Tuning a minibinder against a CoA-binding protein

A phenylalanine on a short helix near the target's N-terminus marks this binding site, which continues along a nearby strand and its flanking loops. The target is a CoA-binding protein from the Terrabacteria group, possibly a single domain of it.

Target sequence: MTRTLSRDFTALFAPRSVAVIGASNDHRKYGNWLSAQALRMTGERQVHLVNKRGESVLGQVPLRSLSDLNEAIDLAVITVPVNAFEDAVDDALAAGAGAIVGVTAGFAELGPDGKAIQDRLVRKIRDAGAMLLGPNCLGISDSTTQLTLASNPLPAGRVS

Starting binder, 81 residues: MIPGGMLLIERNRDVIVVRAYDPDSDDGYLSLGELYYDDDDDYSFDVDAIDEFLENYPQGFVNAEELIEFLRDLLEYVRSR

In silico complex, binder last:
């Protein structure tokens, strides 16, 4: 049987808009690295930094929530702490995200309780029709669409 | 032992590469597989390494079969355009 397309990857690998949820000035956090990478793509796509405290990030005034935006987004990159992850997912899905890249760690890799929470969140995202990479991933890149949203690993002692 | 957990998916020209963070490797990554756009069956997956990785560090995929299916769908999408 000839395989038919089962997924539309446009939001994930060729997004017209990207939101970084958890943008930060703290150089030790993925939210800083990913915000800097995202800002380099403003010639290719719309970029929104989201920081619920509203603190300036890399010289930009962030949105506090994607609900402050009057347009849908394609891709949300979520780097918030584990205890804020579901709120960030809800924000992204409400903004119409077709894809989520979850950098946040602290779920299934910590044991069965974390796995149960992760499985529920994965189901929530997929039931809403969005694609998910992660949580606990380094990201994606695609040189054909000039997309670079790949974090460097944290220093030794923060992983394992 | 499978390294500490962070999956990276990269598309470059006619290849999709799947890597995991590996601080003990020369370039910081362990390659888990590659898919080549120009050949329907030209791909390489280390199924046992992927399964071991996902057992220790689930990334929203339950096993190697699901991740590989996702990547094959991505390749079909790229080819259809």
């Amino acid at each position: 049987m000839t395989r038919t397309l089962s997924r539309d990857f446009t939001a994930l690998f060729a997004p017209r808009s990207v939101a970084v949820i958890g943008a930060s000035n703290d150089h030790r956090k993925y939210g800083n690295w990913l915000s800097a990478q995202a800002l380099r793509m403003t010639g290719e796509r719309q970029v929104h930094l989201v920081n619920k405290r509203g603190e300036s990030v890399l010289g930009q005034v962030p949105l506090r929530s994607l609900s402050d935006l009057n347009e849908a987004i394609d891709l949300a990159v979520i780097t918030v702490p584990v205890n804020a992850f579901e709120d960030a997912v809800d924000d992204a899905l409400a903004a119409g995200a077709g894809a989520i890249v979850g950098v946040t760690a602290g779920f299934a890799e910590l044991g069965p309780d974390g796995k149960a929470i992760q499985d529920r969140l994965v189901r929530k995202i997929r039931d809403a029709g969005a694609m998910l990479l992660g949580p606990n991933c380094l990201g994606i890149s695609d040189s054909t669409t000039q997309l670079t949203l790949a974090s460097n690993p944290l220093p030794a002692g923060r992983v394992s | 032992m499978i390294p500490g957990g962070m999956l990276l998916i990269e598309r470059n020209r006619d290849v999709i590469v799947v890597r995991a963070y590996d601080p003990d490797s020369d370039d910081g990554y362990l390659s888990l597989g590659e898919l080549y756009y120009d050949d329907d069956d030209d791909y390489s997956f280390d199924v046992d390494a992927i399964d071991e990785f996902l057992e220790n560090y689930p990334q929203g995929f339950v096993n190697a079969e699901e991740l590989i299916e996702f990547l094959r769908d991505l390749l079909e999408y790229v080819r259809s355009r």

All structures and effects on binding here are computed rather than measured. At the start, the binder's first strand pairs backbone to backbone with the target from Leu138 to Ser143, while its second helix covers that phenylalanine, Phe9. Each candidate is made from, and compared with, the best design so far, called the template. Substitutions always refer to the binder.

Problem: What does Q59N/D73E do, shortening a loop amide and lengthening an acid in the second helix?

Solution: Predicted binding is about the same, so the template stays. Glu73 keeps the salt bridge to target Arg7 and the contact with Phe9, but loses a hydrogen bond to Ser6. Binder residue 59 trades its hydrogen bond to target Asn136 for one to Gln118.

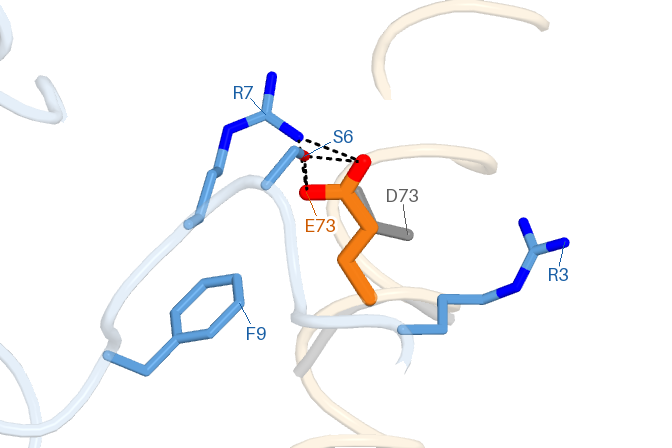
D73E beside target Ser6, Arg7 and Phe9, with the old side chain gray, the new one orange and target residues blue. Only one of the repeated predictions is pictured each time, with dashes for its possible hydrogen bonds; the text goes by what most predictions agree on, which may be fewer bonds.

Problem: How does M6E/E69D fare, with an acid in the first strand and a shorter acid in the second helix?

Solution: It is neither a better nor a poorer predicted binder, and is set aside. Glu6 retains methionine's contacts with target Cys137 and Leu138 but not Tyr30, while binder Gly5 gains a hydrogen bond to Asn136. Binder residue 69 only grazes the target in either form.

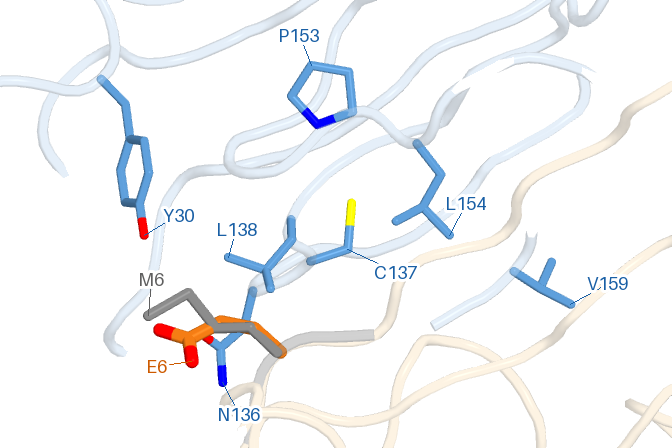
M6E with target Tyr30, Asn136, Cys137 and Leu138.

Problem: What follows from L74D, in the second helix?

Solution: The candidate is predicted to bind more weakly and is dropped. Leu74 rests against target Phe9 and Phe13, whereas the aspartate variant cannot be placed reliably. Burying a charge against these aromatic rings is probably costly.

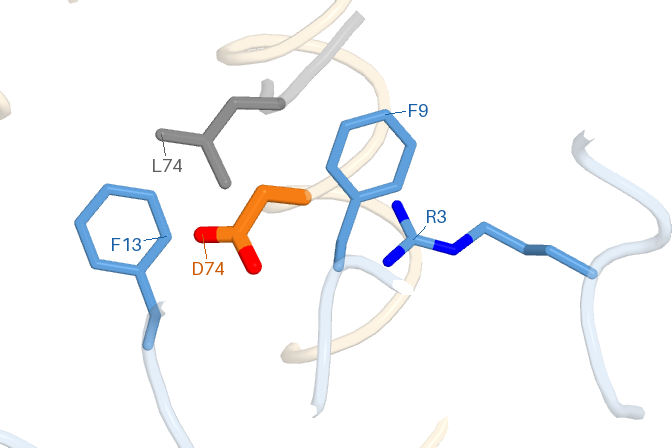
L74D near target Phe9 and Phe13.

Problem: What does M6K do in the first strand?

Solution: It is predicted to strengthen binding and becomes the template. Lys6 keeps methionine's contacts with target Tyr30, Cys137 and Leu138 and adds a hydrogen bond to Asn136. Its long carbon chain seems to stand in for methionine while its amine supplies a hydrogen-bond donor.

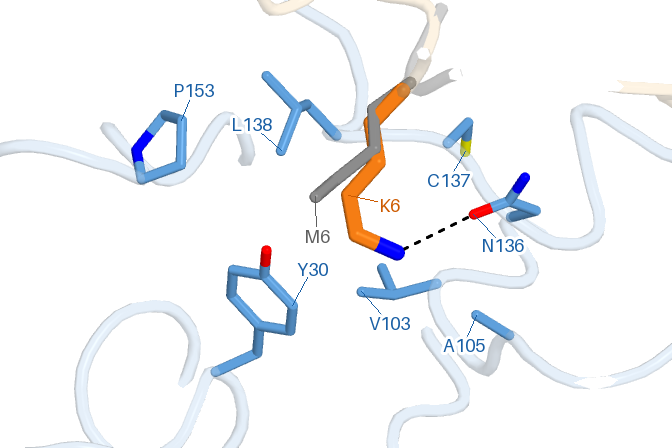
M6K among target Tyr30, Asn136, Cys137 and Leu138.

Problem: What happens when E76N removes a charge from the second helix?

Solution: Predicted binding hardly changes, and the template stays. Glu76 only brushes target Leu5 and Asn76 makes no lasting contact, so there seems little to lose here.

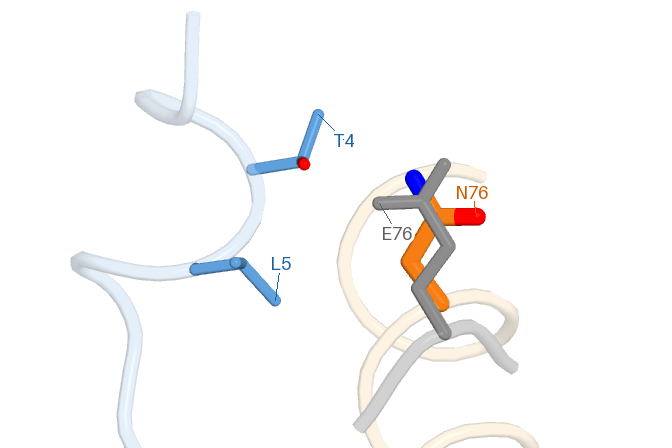
E76N near target Thr4 and Leu5.

Problem: How does K6Y/L8A, adding a ring and trimming a side chain, affect the first strand?

Solution: This is a poorer predicted binder and is discarded. Tyr6 touches target Leu138, Gly139 and Ala150 but lacks lysine's hydrogen bond to Asn136. Ala8 gives up leucine's contacts with target Leu138 through Ile140. The binder shifts, and its Ile9 loses a backbone bond to Gly139. Either substitution could be responsible.

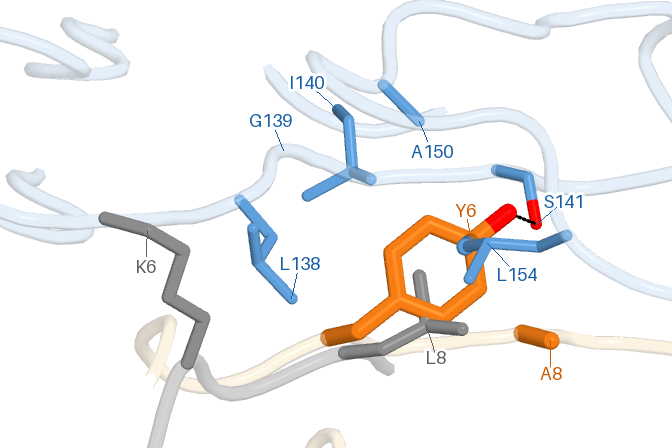
K6Y/L8A with target Leu138, Gly139, Ile140 and Ala150, the old binder laid onto the new pose.

Problem: What comes of E10A/Y29E, in the first and third strands?

Solution: The pair is predicted to weaken binding and is not kept. Binder residue 10 just skims target Ser141 before and after. Tyr29 lies against target Leu138, but Glu29 has no stable partner, and hydrogen bonds to target Thr144 and Gly134 disappear elsewhere. The lost hydrophobic cover is a plausible, unisolated cause.

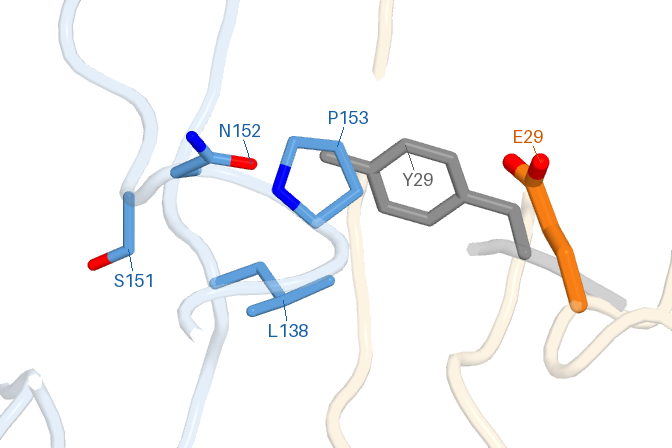
Y29E near target Leu138 and Pro153.

Problem: What about K6E/E76M, a charge reversal in the first strand plus a methionine in the second helix?

Solution: Binding is predicted to be weaker, so the template holds. Glu6 still touches target Cys137 and Leu138 but loses the Tyr30 contact and the hydrogen bond to Asn136. Met76 finds no regular partner. Since asparagine at 76 changes little, and the earlier Glu6 candidate only matches methionine, losing lysine is the likelier cause.

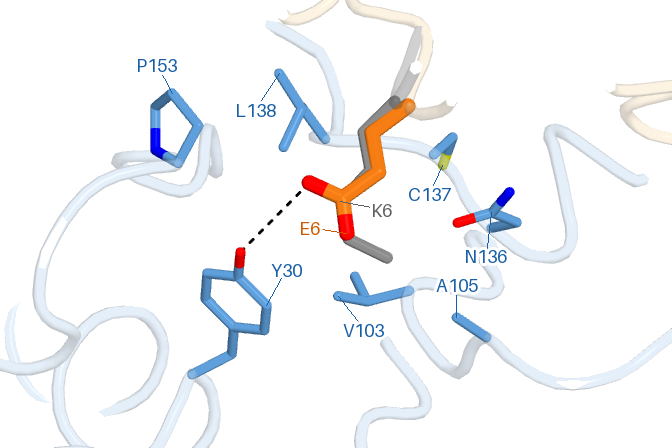
K6E with target Tyr30, Asn136, Cys137 and Leu138.

Problem: How does the first strand respond to E10D/R11Y?

Solution: The candidate is predicted to bind more weakly and is left behind. Asp10 gains a hydrogen bond to target Ser141. Tyr11 preserves the backbone pairing but loses arginine's salt bridge to target Asp142 and hydrogen bond to Thr144. Binder Arg81 picks up both, so these contacts do not clearly explain the decline.

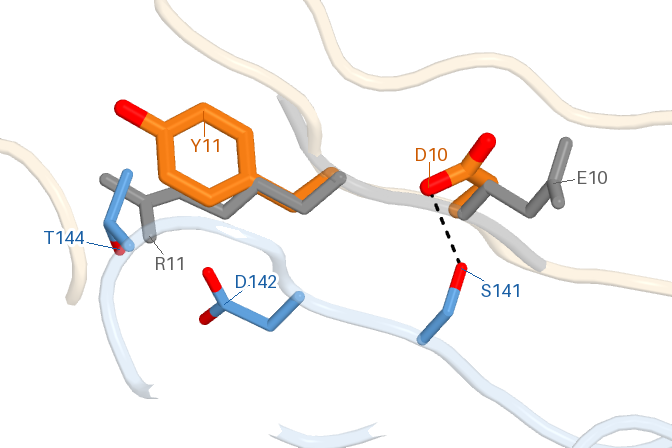
E10D/R11Y beside target Ser141, Asp142 and Thr144.

Problem: What does N12L/D73W do, making a loop position and a helix position hydrophobic?

Solution: It gives a poorer predicted binder, which is dropped. Leu12 cannot make asparagine's hydrogen bond to target Ser143. Trp73 reaches target Thr10 as well as Phe9, but binder Leu8 and Ile9 lose some packing. The two substitutions' effects cannot be separated.

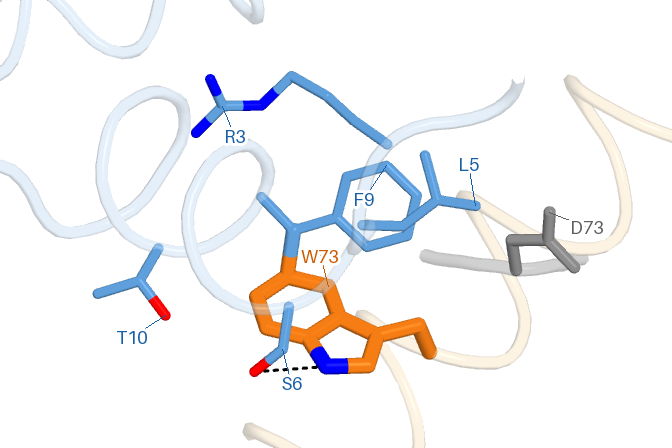
D73W beside target Phe9 and Thr10.

Problem: What is the effect of L7F in the first strand?

Solution: It is predicted to weaken binding, and the template keeps its leucine. Both residues make the same backbone hydrogen bond to target Leu138, so the contacts offer no explanation. The larger ring may simply fit less well.

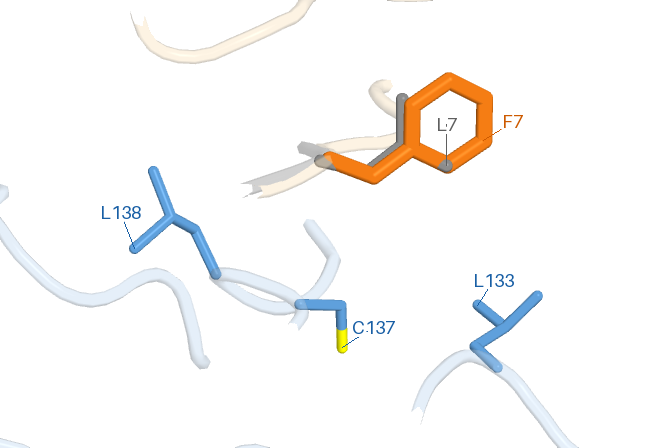
L7F near target Leu133, Cys137 and Leu138.

Problem: How does Y21M/F70M fare, replacing rings in the second strand and second helix?

Solution: Weaker binding is predicted, and neither change is kept. Met21 touches target Leu138 in place of Pro153 and Leu154. Met70 meets target Phe9 and Met131, just as phenylalanine does. Flat, rigid rings may suit these surfaces better than flexible chains, though neither position is tested alone.

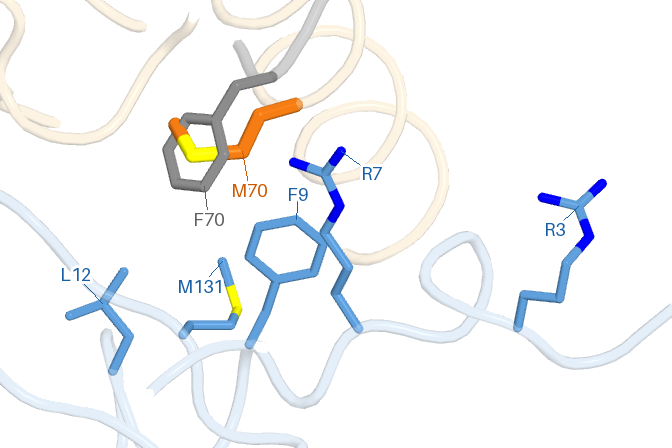
F70M near target Phe9 and Met131.

Problem: What happens with Y29F/Y77M, replacing tyrosines in the third strand and second helix?

Solution: This candidate is a poorer predicted binder and goes no further. Phe29 keeps target Leu138 and adds Pro153. Met77 still touches target Phe9 but loses tyrosine's packing and hydrogen bond with Thr10, which makes it the likelier culprit.

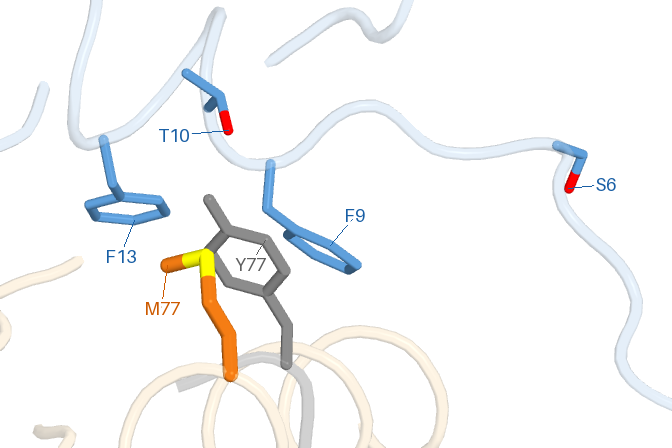
Y77M with target Phe9, Thr10 and Phe13.

Problem: What results from R11I/Y57D, in the first strand and a loop?

Solution: The candidate is predicted to bind far more tightly and becomes the template. Ile11 keeps the backbone bonds to target Ser141 and Ser143 and reaches Phe13, which neither arginine nor tyrosine does. Binder Arg81 again takes over Asp142 and Thr144. Where Tyr57 makes only glancing contact, Asp57 hydrogen-bonds to target Asn136, despite lying near the like-charged Glu109. The new hydrophobic contact and the new hydrogen bond may both contribute.

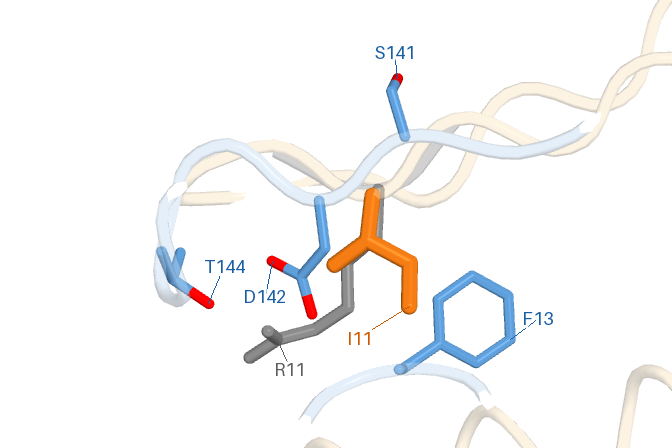
R11I with target Phe13, Ser141, Asp142 and Thr144.

Problem: What does Q59A/E69R do, trimming a loop residue and reversing a charge in the second helix?

Solution: Predicted binding stays roughly level, so the template is unchanged. Ala59 exchanges glutamine's contacts with target Asn136 and Cys137 for a backbone bond to Gly134. Arg69, like glutamate, hardly meets target Arg7. Both positions appear tolerant.

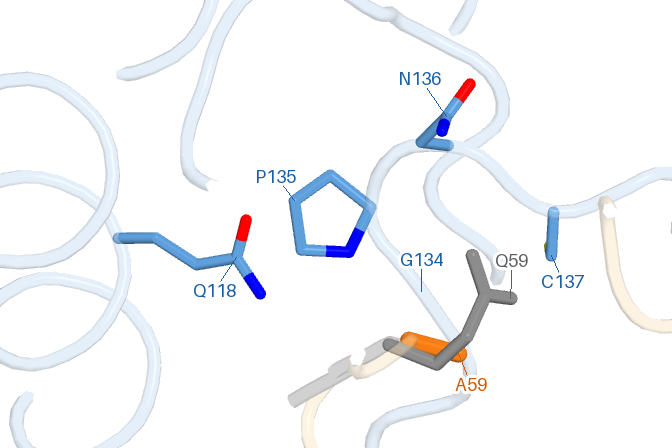
Q59A near target Gly134, Asn136 and Cys137.

Problem: How does G4P/V62R, at two loop positions, affect the design?

Solution: It is predicted to bind more tightly and becomes the template. Neither position holds a contact with the target before or after. Elsewhere, binder Asp73 and Glu76 gain contacts with target Ser6, and Glu76 with Leu5. The effect may be indirect, perhaps through proline stiffening the chain, but the contacts do not settle it.

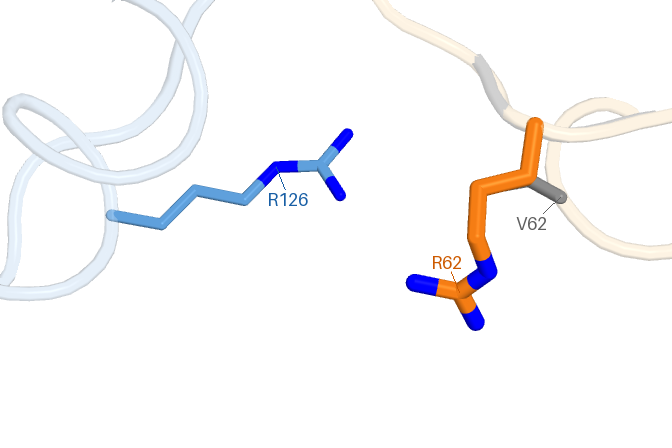
V62R with target Arg126.

That candidate is the best overall. It carries G4P/M6K/R11I/Y57D/V62R and is predicted to bind far more tightly than the starting design, with a confidently modelled interface.

Final binder: MIPPGKLLIEINRDVIVVRAYDPDSDDGYLSLGELYYDDDDDYSFDVDAIDEFLENDPQGFRNAEELIEFLRDLLEYVRSR

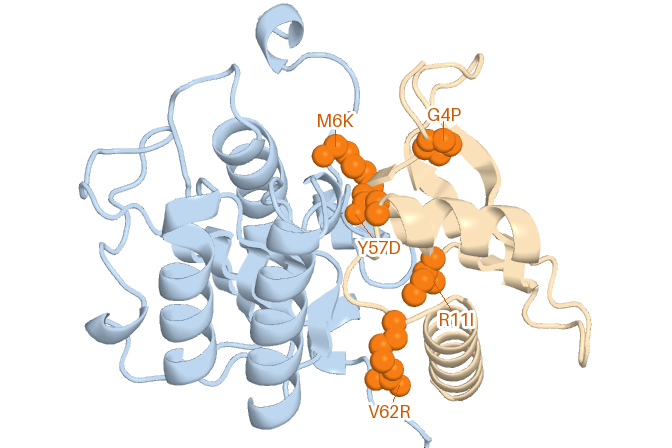
The final complex, target pale blue and binder pale orange, with side chains that differ from the start as orange spheres.

The predictions favor a binder whose residues 7, 9 and 11 pair with the target backbone from Leu138 to Ser143, with aliphatic side chains at all three. Position 6 does best with lysine, long enough to lie along target Leu138 and able to hydrogen-bond to Asn136. Ile11, reaching target Phe13, and Asp57, bonding to Asn136, are favored together, as are Pro4 and Arg62.

Around target Phe9 and Phe13, the predictions favor hydrophobic cover from binder Phe70, Leu74 and Tyr77, the last also bonding to Thr10. At the edges, binder Glu66, Asp73 and Arg81 complement target Arg126, Arg7 and Asp142, while positions 59, 69 and 76 appear to allow some variety. The clearest things to avoid are aspartate at 74 and phenylalanine at 7. Paired substitutions also caution against trimming Leu8, placing an acid at 6 or 29, or replacing the rings at 21, 70 and 77 with methionine.